Student: Which surface does this nanobody cover on its target, the UPF0292 protein MJ1624 from Methanocaldococcus jannaschii?

The target sequence: MRRDEYFEKLLEVIEELKIEAEEKPIIVEGKRDVESLEKLGVEGTFIIIAKTPIYLIADELVRKRVKEVILLTDFDRRGRMLAKAIIEEFRHRGIKVNTKIRHEIFIYTNSGIRDIESLFSYVNKRLF

The starting nanobody: EVQLVESGGGVVQPGGSLRLSCAASGFTVRLRLMSWVRQAPGKGPEWVSSIWGANGRILYADSVKGRFTISRDNSKNTLYLQMNSLRPEDTALYYCARDNLGINPEDFDYSSQGTLVTVSS

Folding the sequences together gives this model.
């Protein structure tokens, strides 16, 4: 698989993320993940999960009538365990957890980043 | 630079109306969860109303439902709160905030300084 082809698909996924974020909040682990996404031009409502218990976030999402969120936790073991916990808790509340974009980022970076915090640097290094 | 600048506060009699405005710069109001919050003297912050998403989903606190109307003008990047049928208990410092779906006030990542609304005879 050629690196050029994967990079083009990564840019398409980032554009899809921008569109999806217009109506769906984005779950990230920390402020540096938000900074990385904002530098890529992603605007939206960001939920920083690391500072708030998952069940309290779910309560607020239900109160705000949120039906779907975009999950962008880190790709390491801790981030995958956190993703599993979020999916389970939100399922009980009828909140859909969109994991497609996270998976596509992992694929089209060739597993070359461990976290969303690194995504801007990854993209920027390859544009110029 | 993110900025939120509110206006429209003042003194009004019970049953009166006021309209608050909140002009935003440095980000797109349509793309963010935006909230009005109030703080009465000697009390903690109280969430009033929110609008968010491209479809403009709106929520109100029970205490203001039917009396207050949140809106936005995306072409002016501005949030509004129309307050009708005002009561003395609506007296508070009102501010707008970019809301992170947090449980407490420090979870608003940017907020305006606030405009005082006083409802008294």
């Amino acid at each position: 698989m050629r690196r050029d082809e994967y990079f083009e698909k990564l840019l398409e996924v980032i554009e899809e993320l921008k569109i999806e974020a217009e109506e769906k909040p984005i779950i990230v682990e920390g402020k540096r993940d938000v900074e990385s996404l904002e530098k890529l031009g992603v605007e939206g409502t960001f939920i920083i999960i690391a500072k708030t218990p998952i069940y309290l976030i779910a309560d607020e999402l239900v109160r705000k009538r949120v039906k779907e969120v975009i999950l962008l936790t880190d790709f390491d073991r801790r981030g995958r365990m956190l993703a599993k916990a979020i999916i389970e808790e939100f399922r009980h509340r009828g909140i859909k957890v969109n994991t497609k974009i996270r998976h596509e980022i992992f694929i089209y970076t060739n597993s070359g980043i461990r976290d969303i915090e690194s995504l801007f640097s990854y993209v920027n290094k390859r544009l110029f | 630079e993110v900025q939120l600048v509110e206006s429209g506060g003042g003194v009004v009699q019970p049953g009166g109306s006021l309209r608050l405005s909140c002009a935003a710069s440095g980000f797109t109001v349509r793309l963010r969860l935006m909230s009005w919050v109030r703080q009465a003297p000697g009390k903690g912050p109280e969430w009033v109303s929110s609008i968010w998403g491209a479809n403009g989903r709106i929520l109100y606190a029970d205490s203001v439902k039917g009396r207050f109307t949140i809106s936005r003008d995306n072409s002016k990047n501005t949030l509004y709160l129309q307050m009708n049928s005002l009561r003395p208990e609506d007296t508070a410092l009102y501010y707008c905030a970019r809301d992170n779906l947090g449980i407490n006030p420090e979870d608003f990542d940017y907020s305006s300084q606030g405009t005082l609304v006083t409802v008294s005879s």

Tutor: It covers a strand and the loops and helices around it. The target offers acidic Glu22, Glu23, Glu38 and Glu43, basic Lys64 and Arg65, and uncharged Pro25, Thr45 and Ile47. Numbering is sequential along each chain, with no antibody scheme. Every structure and binding outcome here is computed, not measured.

Student: Is binding worse or better with R30H/G53N in the binder?

Tutor: Worse, by prediction, so the starting design remains the parent, the best design so far. Binder Arg30 forms a salt bridge with target Glu22, while Gly53 only grazes target Glu22 and Glu23. The variant cannot be placed reliably on the target. Losing the bridge or crowding the glycine's position might hurt, but the two swaps cannot be separated.

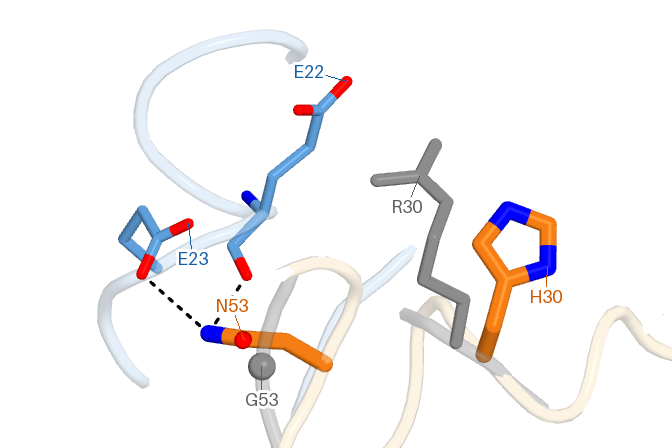
R30H/G53N near target Glu22 and Glu23, with old side chains gray, new ones orange and target residues blue. Each close-up shows one of several predicted models, with close polar atoms joined by dashes; some don't hold up in repeat predictions, and the text doesn't count them.

Student: With G102S, would the binder hold on more firmly?

Tutor: Yes, far more firmly in the prediction, and this becomes the parent. Serine, like glycine, just brushes target Glu60. Elsewhere, target Glu43 gains a backbone hydrogen bond from binder Thr28 and a salt bridge with binder Arg32, though binder Lys65 nears the like-charged target Arg65. Serine is less flexible and may steady the loop; its own contacts don't explain the gain.

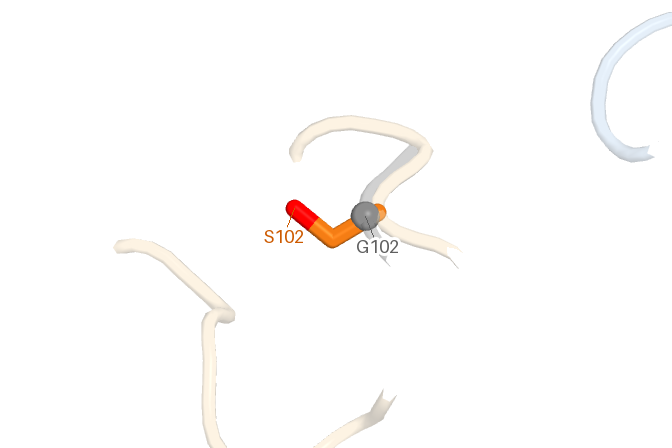
G102S, with no target residue close enough to be drawn.

Student: Can the R30D/G53R variant out-bind the parent?

Tutor: No, it is predicted to fall short. Binder Asp30 makes no lasting contact, and Arg53 takes over the salt bridge to target Glu22. Some packing appears elsewhere, but binder Thr28 loses its hydrogen bonds to target Glu43, and binder Leu31 leaves target Glu22. Moving the bridge apparently doesn't replace the original arrangement.

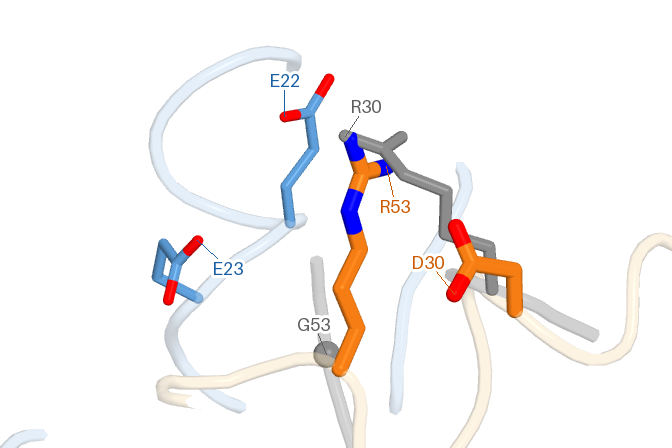
R30D/G53R beside target Glu22 and Glu23.

Student: Does N55R make binding worse or better?

Tutor: Neither; predicted binding is about unchanged, and the parent stays. Binder Arg55 rests against target Glu23 and makes a backbone hydrogen bond to it, just as asparagine does. The added charge finds no salt bridge. Elsewhere, a new backbone hydrogen bond to target Arg65 may help offset lost bonds to target Glu43.

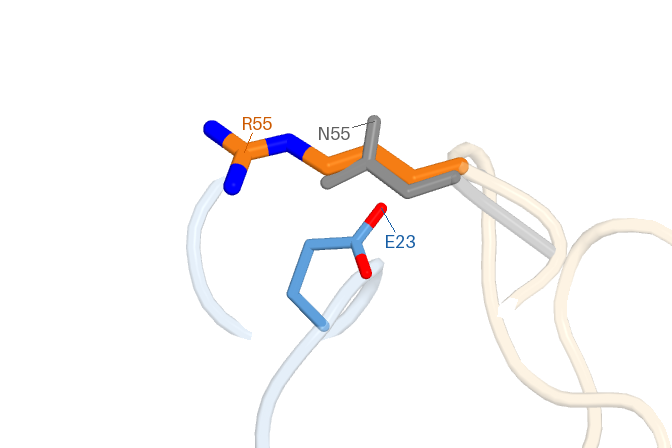
N55R next to target Glu23.

Student: Would R32M give a firmer hold?

Tutor: No, the modelled hold is less firm. Binder Arg32 forms salt bridges with target Glu38 and Glu43 and hydrogen-bonds to the backbone of target Gly44. Methionine lies against Glu43 and Gly44 but cannot supply those polar bonds, and binder Thr28 also lets go of Glu43. This acidic patch seems to need more than a long side chain.

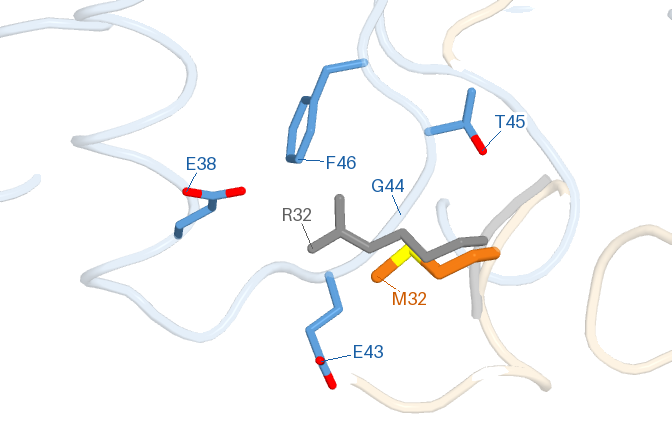
R32M among target Glu38, Glu43 and Gly44.

Student: Can the S50E variant beat the parent?

Tutor: No, it falls far short in the prediction. Binder Ser50 sits at the edge of contact with target Lys64, so glutamate might look like a partner for that lysine. Yet the variant has no dependable bound arrangement. Perhaps a larger, charged group doesn't fit here, but there are no contacts to confirm that.

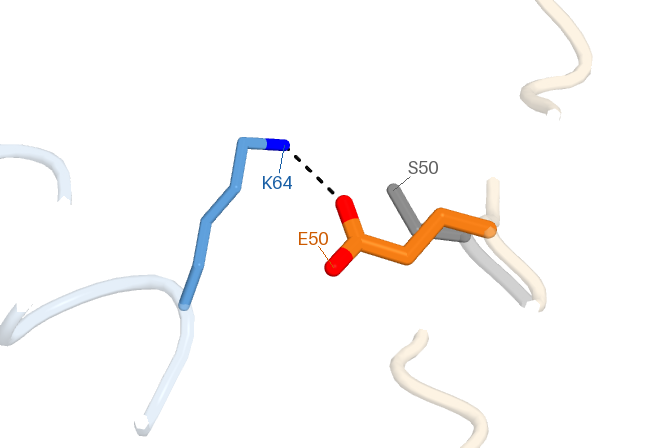
S50E near target Lys64.

Student: Is binding worse or better with L59Y?

Tutor: Worse, as computed. Binder Leu59 lies against target Lys64 and Arg65. Tyrosine keeps the Lys64 contact and hydrogen-bonds to its backbone, but leaves Arg65. Although Lys64 gains other neighbours, it loses its packing with binder Trp47 and its salt bridge with binder Asp99. The bulky ring may disturb more than its new bond repays.

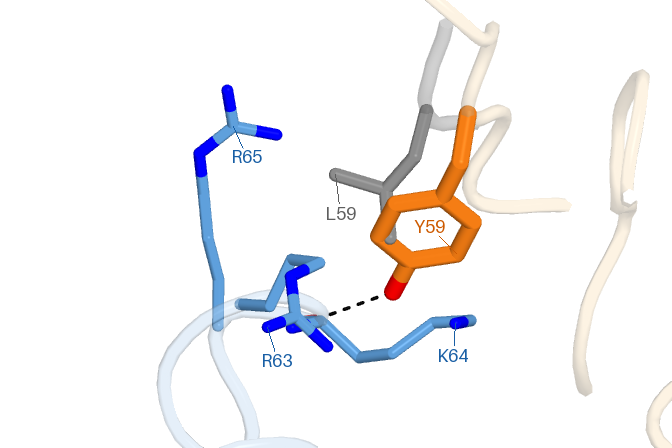
L59Y alongside target Arg63, Lys64 and Arg65.

Student: If the binder carried L33F/A54S, would it hold more firmly?

Tutor: Yes, slightly more firmly by prediction, and both swaps enter the parent. Binder Phe33 keeps leucine's backbone hydrogen bond and packing with target Thr45, and also reaches target Lys64, whose long hydrocarbon stem can suit a ring. Binder Ser54 adds a hydrogen bond to target Glu23 but drops alanine's backbone bond to target Glu22, while binder Asn55 loses touch with Glu23. This variant alone cannot say which swap helps.

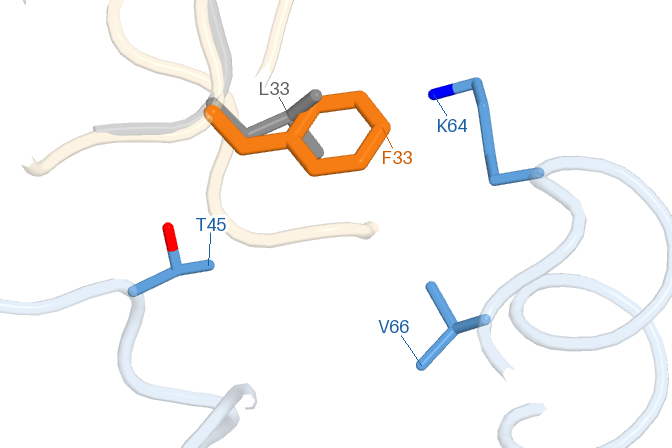
L33F with target Thr45, Lys64 and Val66.

Student: Can the I58T variant out-bind that parent?

Tutor: Yes, it is predicted to, and it becomes the parent. Neither isoleucine nor threonine at binder position 58 keeps up any contact with the target, so the contacts don't explain the improvement. An effect on the nanobody's own shape is possible.

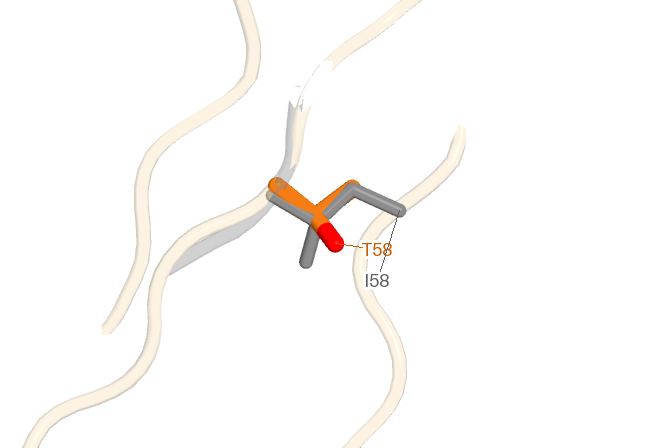
I58T, with no target residue near enough to show.

Student: Does binding get worse or better with L31H?

Tutor: Neither; it is modelled as about the same, so leucine stays. Binder Leu31 leans on target Glu22 and Glu43, whereas histidine contacts only Glu43 and hydrogen-bonds to it. Meanwhile binder Thr28 loses a hydrogen bond and Arg32 a salt bridge to that glutamate. It looks like an exchange of partners with no net gain.

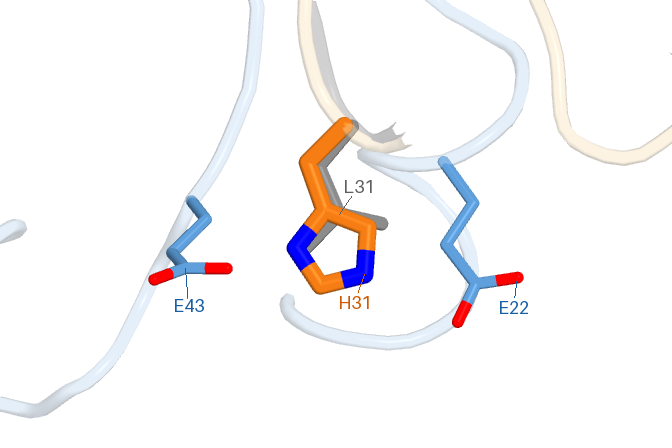
L31H beside target Glu22 and Glu43.

Student: Would going back to alanine with S54A tighten the hold?

Tutor: No, the expected hold is about as firm as before, and Ser54 stays. Alanine gives up the side-chain hydrogen bond to target Glu23 but keeps the backbone one, and binder Arg57 gains a salt bridge there. The hydroxyl seems dispensable, which hints that Phe33 accounts for the earlier slight gain.

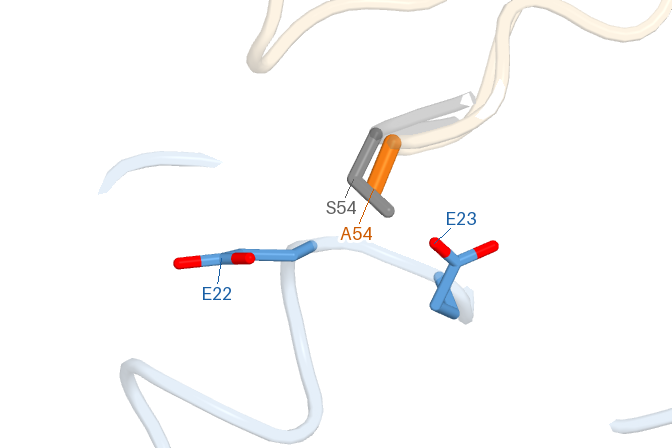
S54A near target Glu22 and Glu23.

Student: Can the R32N/N55R variant outdo the parent?

Tutor: No, its computed binding falls short. Binder Asn32 manages a hydrogen bond to target Glu43, in place of arginine's salt bridges and its contacts with target Gly44. Binder Arg55 scarcely reaches target Glu23, while Asn55 has no stable contact. Since N55R alone ties with an earlier parent and R32M also loses, removing Arg32 is the likelier cause.

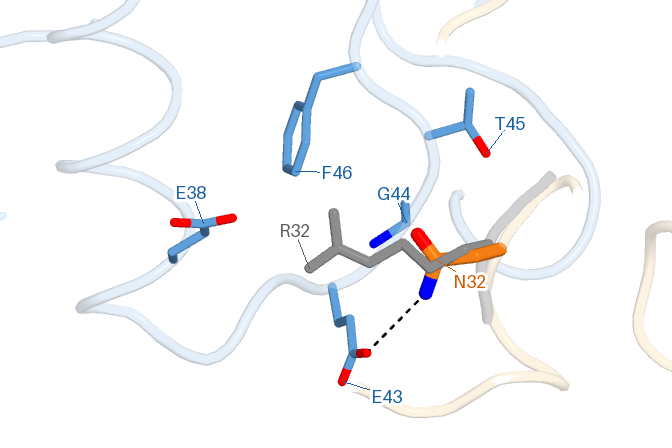
R32N among target Glu38, Glu43 and Gly44.

Student: Is binding worse or better with L101S?

Tutor: Far worse, the prediction says. Binder Leu101 nestles among target Pro25, Thr45, Ile47, Leu61 and Lys64. Serine retains only Ile47, and bonds to target Glu43 are lost too. A small polar side chain probably leaves this largely nonpolar hollow unfilled, and new contacts elsewhere don't appear to compensate.

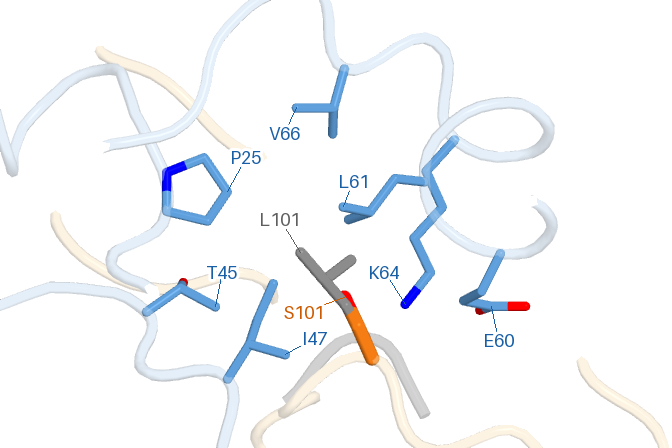
L101S amid target Pro25, Thr45, Ile47, Leu61 and Lys64.

Student: With F33M/N100W, would the binder grip more firmly?

Tutor: No, far less firmly, as modelled. Binder Met33 keeps phenylalanine's contacts with target Thr45 and Lys64. Binder Asn100 skims target Thr45, Phe46 and Ile47, whereas tryptophan settles against target Ile48. Binder Trp47 parts from target Lys64, and binder Leu101 from target Leu61. The large indole may shift the loop, or the Phe33 ring may be missed; neither swap is tested alone.

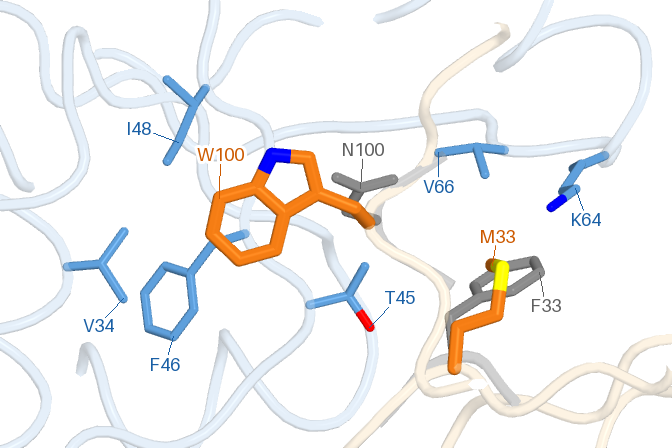
F33M/N100W with target Thr45, Phe46, Ile48 and Lys64.

Student: Can the L59E variant bind more tightly than the parent?

Tutor: No, a tie is predicted, and leucine stays. Binder Glu59 preserves the packing against target Lys64 and Arg65 and adds a salt bridge to Arg65. However, binder Leu101 loses contact with target Leu61 and Lys64. That loss, or the cost of stripping water from a charge, may cancel the benefit.

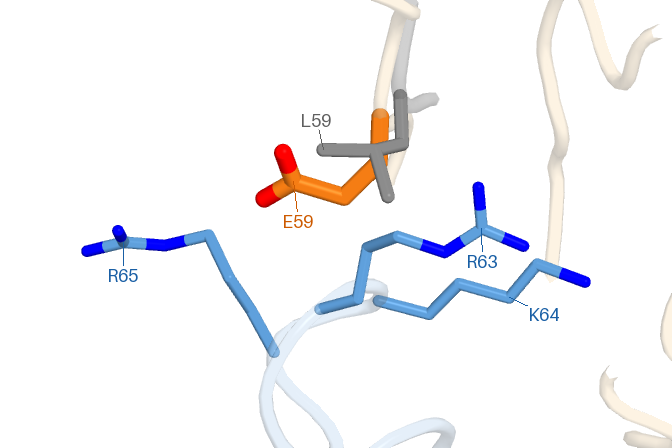
L59E alongside target Arg63, Lys64 and Arg65.

Student: Is S54A/I103V worse or better for binding?

Tutor: Neither; computed binding is about level, so the parent stands. Binder Ala54 again keeps only the backbone hydrogen bond to target Glu23. Binder Ile103 lightly touches target Leu56, Glu60 and Arg63, while valine sits against Leu56. Binder Trp52 also gains some packing. Together, these small trims seem tolerated.

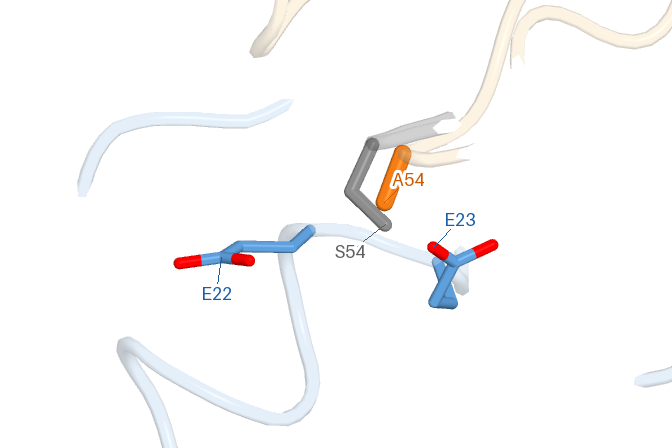
S54A beside target Glu22 and Glu23.

Student: Which design comes out best overall?

Tutor: The one carrying L33F/A54S/I58T/G102S. It is predicted to bind far better than the start, with a confidently modelled interface.

Its sequence: EVQLVESGGGVVQPGGSLRLSCAASGFTVRLRFMSWVRQAPGKGPEWVSSIWGSNGRTLYADSVKGRFTISRDNSKNTLYLQMNSLRPEDTALYYCARDNLSINPEDFDYSSQGTLVTVSS

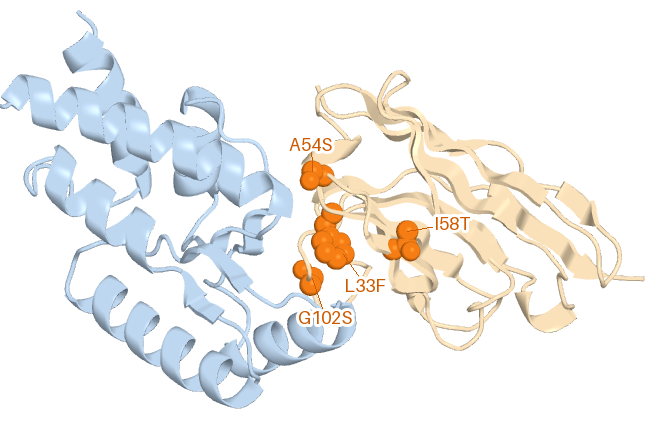
The whole final complex, with the target pale blue, the binder pale orange and side chains that differ from the start as orange spheres.

Student: So what does this target want from a binder?

Tutor: The predictions favor a nonpolar centre with matched charges around it. Binder Leu101 fills the hollow by target Pro25, Ile47 and Leu61, while a hydrophobic residue at 33, apparently best as phenylalanine, lies on target Thr45. Facing the target's glutamates, they favor arginine at binder position 32 and probably 30, supported by Thr28. Binder Trp47 and Asp99 hold target Lys64, with leucine or glutamate acceptable at binder position 59. Binder Ser102 and Thr58 are favored despite little or no direct contact, and positions 31, 54, 55 and 103 show some latitude.

They weigh against removing the charge at binder position 32, shrinking Leu101 to serine, placing glutamate at 50 or tyrosine at 59, and the paired swaps tried at 30 and 53 or at 33 and 100. A new hydrogen bond or salt bridge often brings no predicted gain when existing contacts are lost along with it.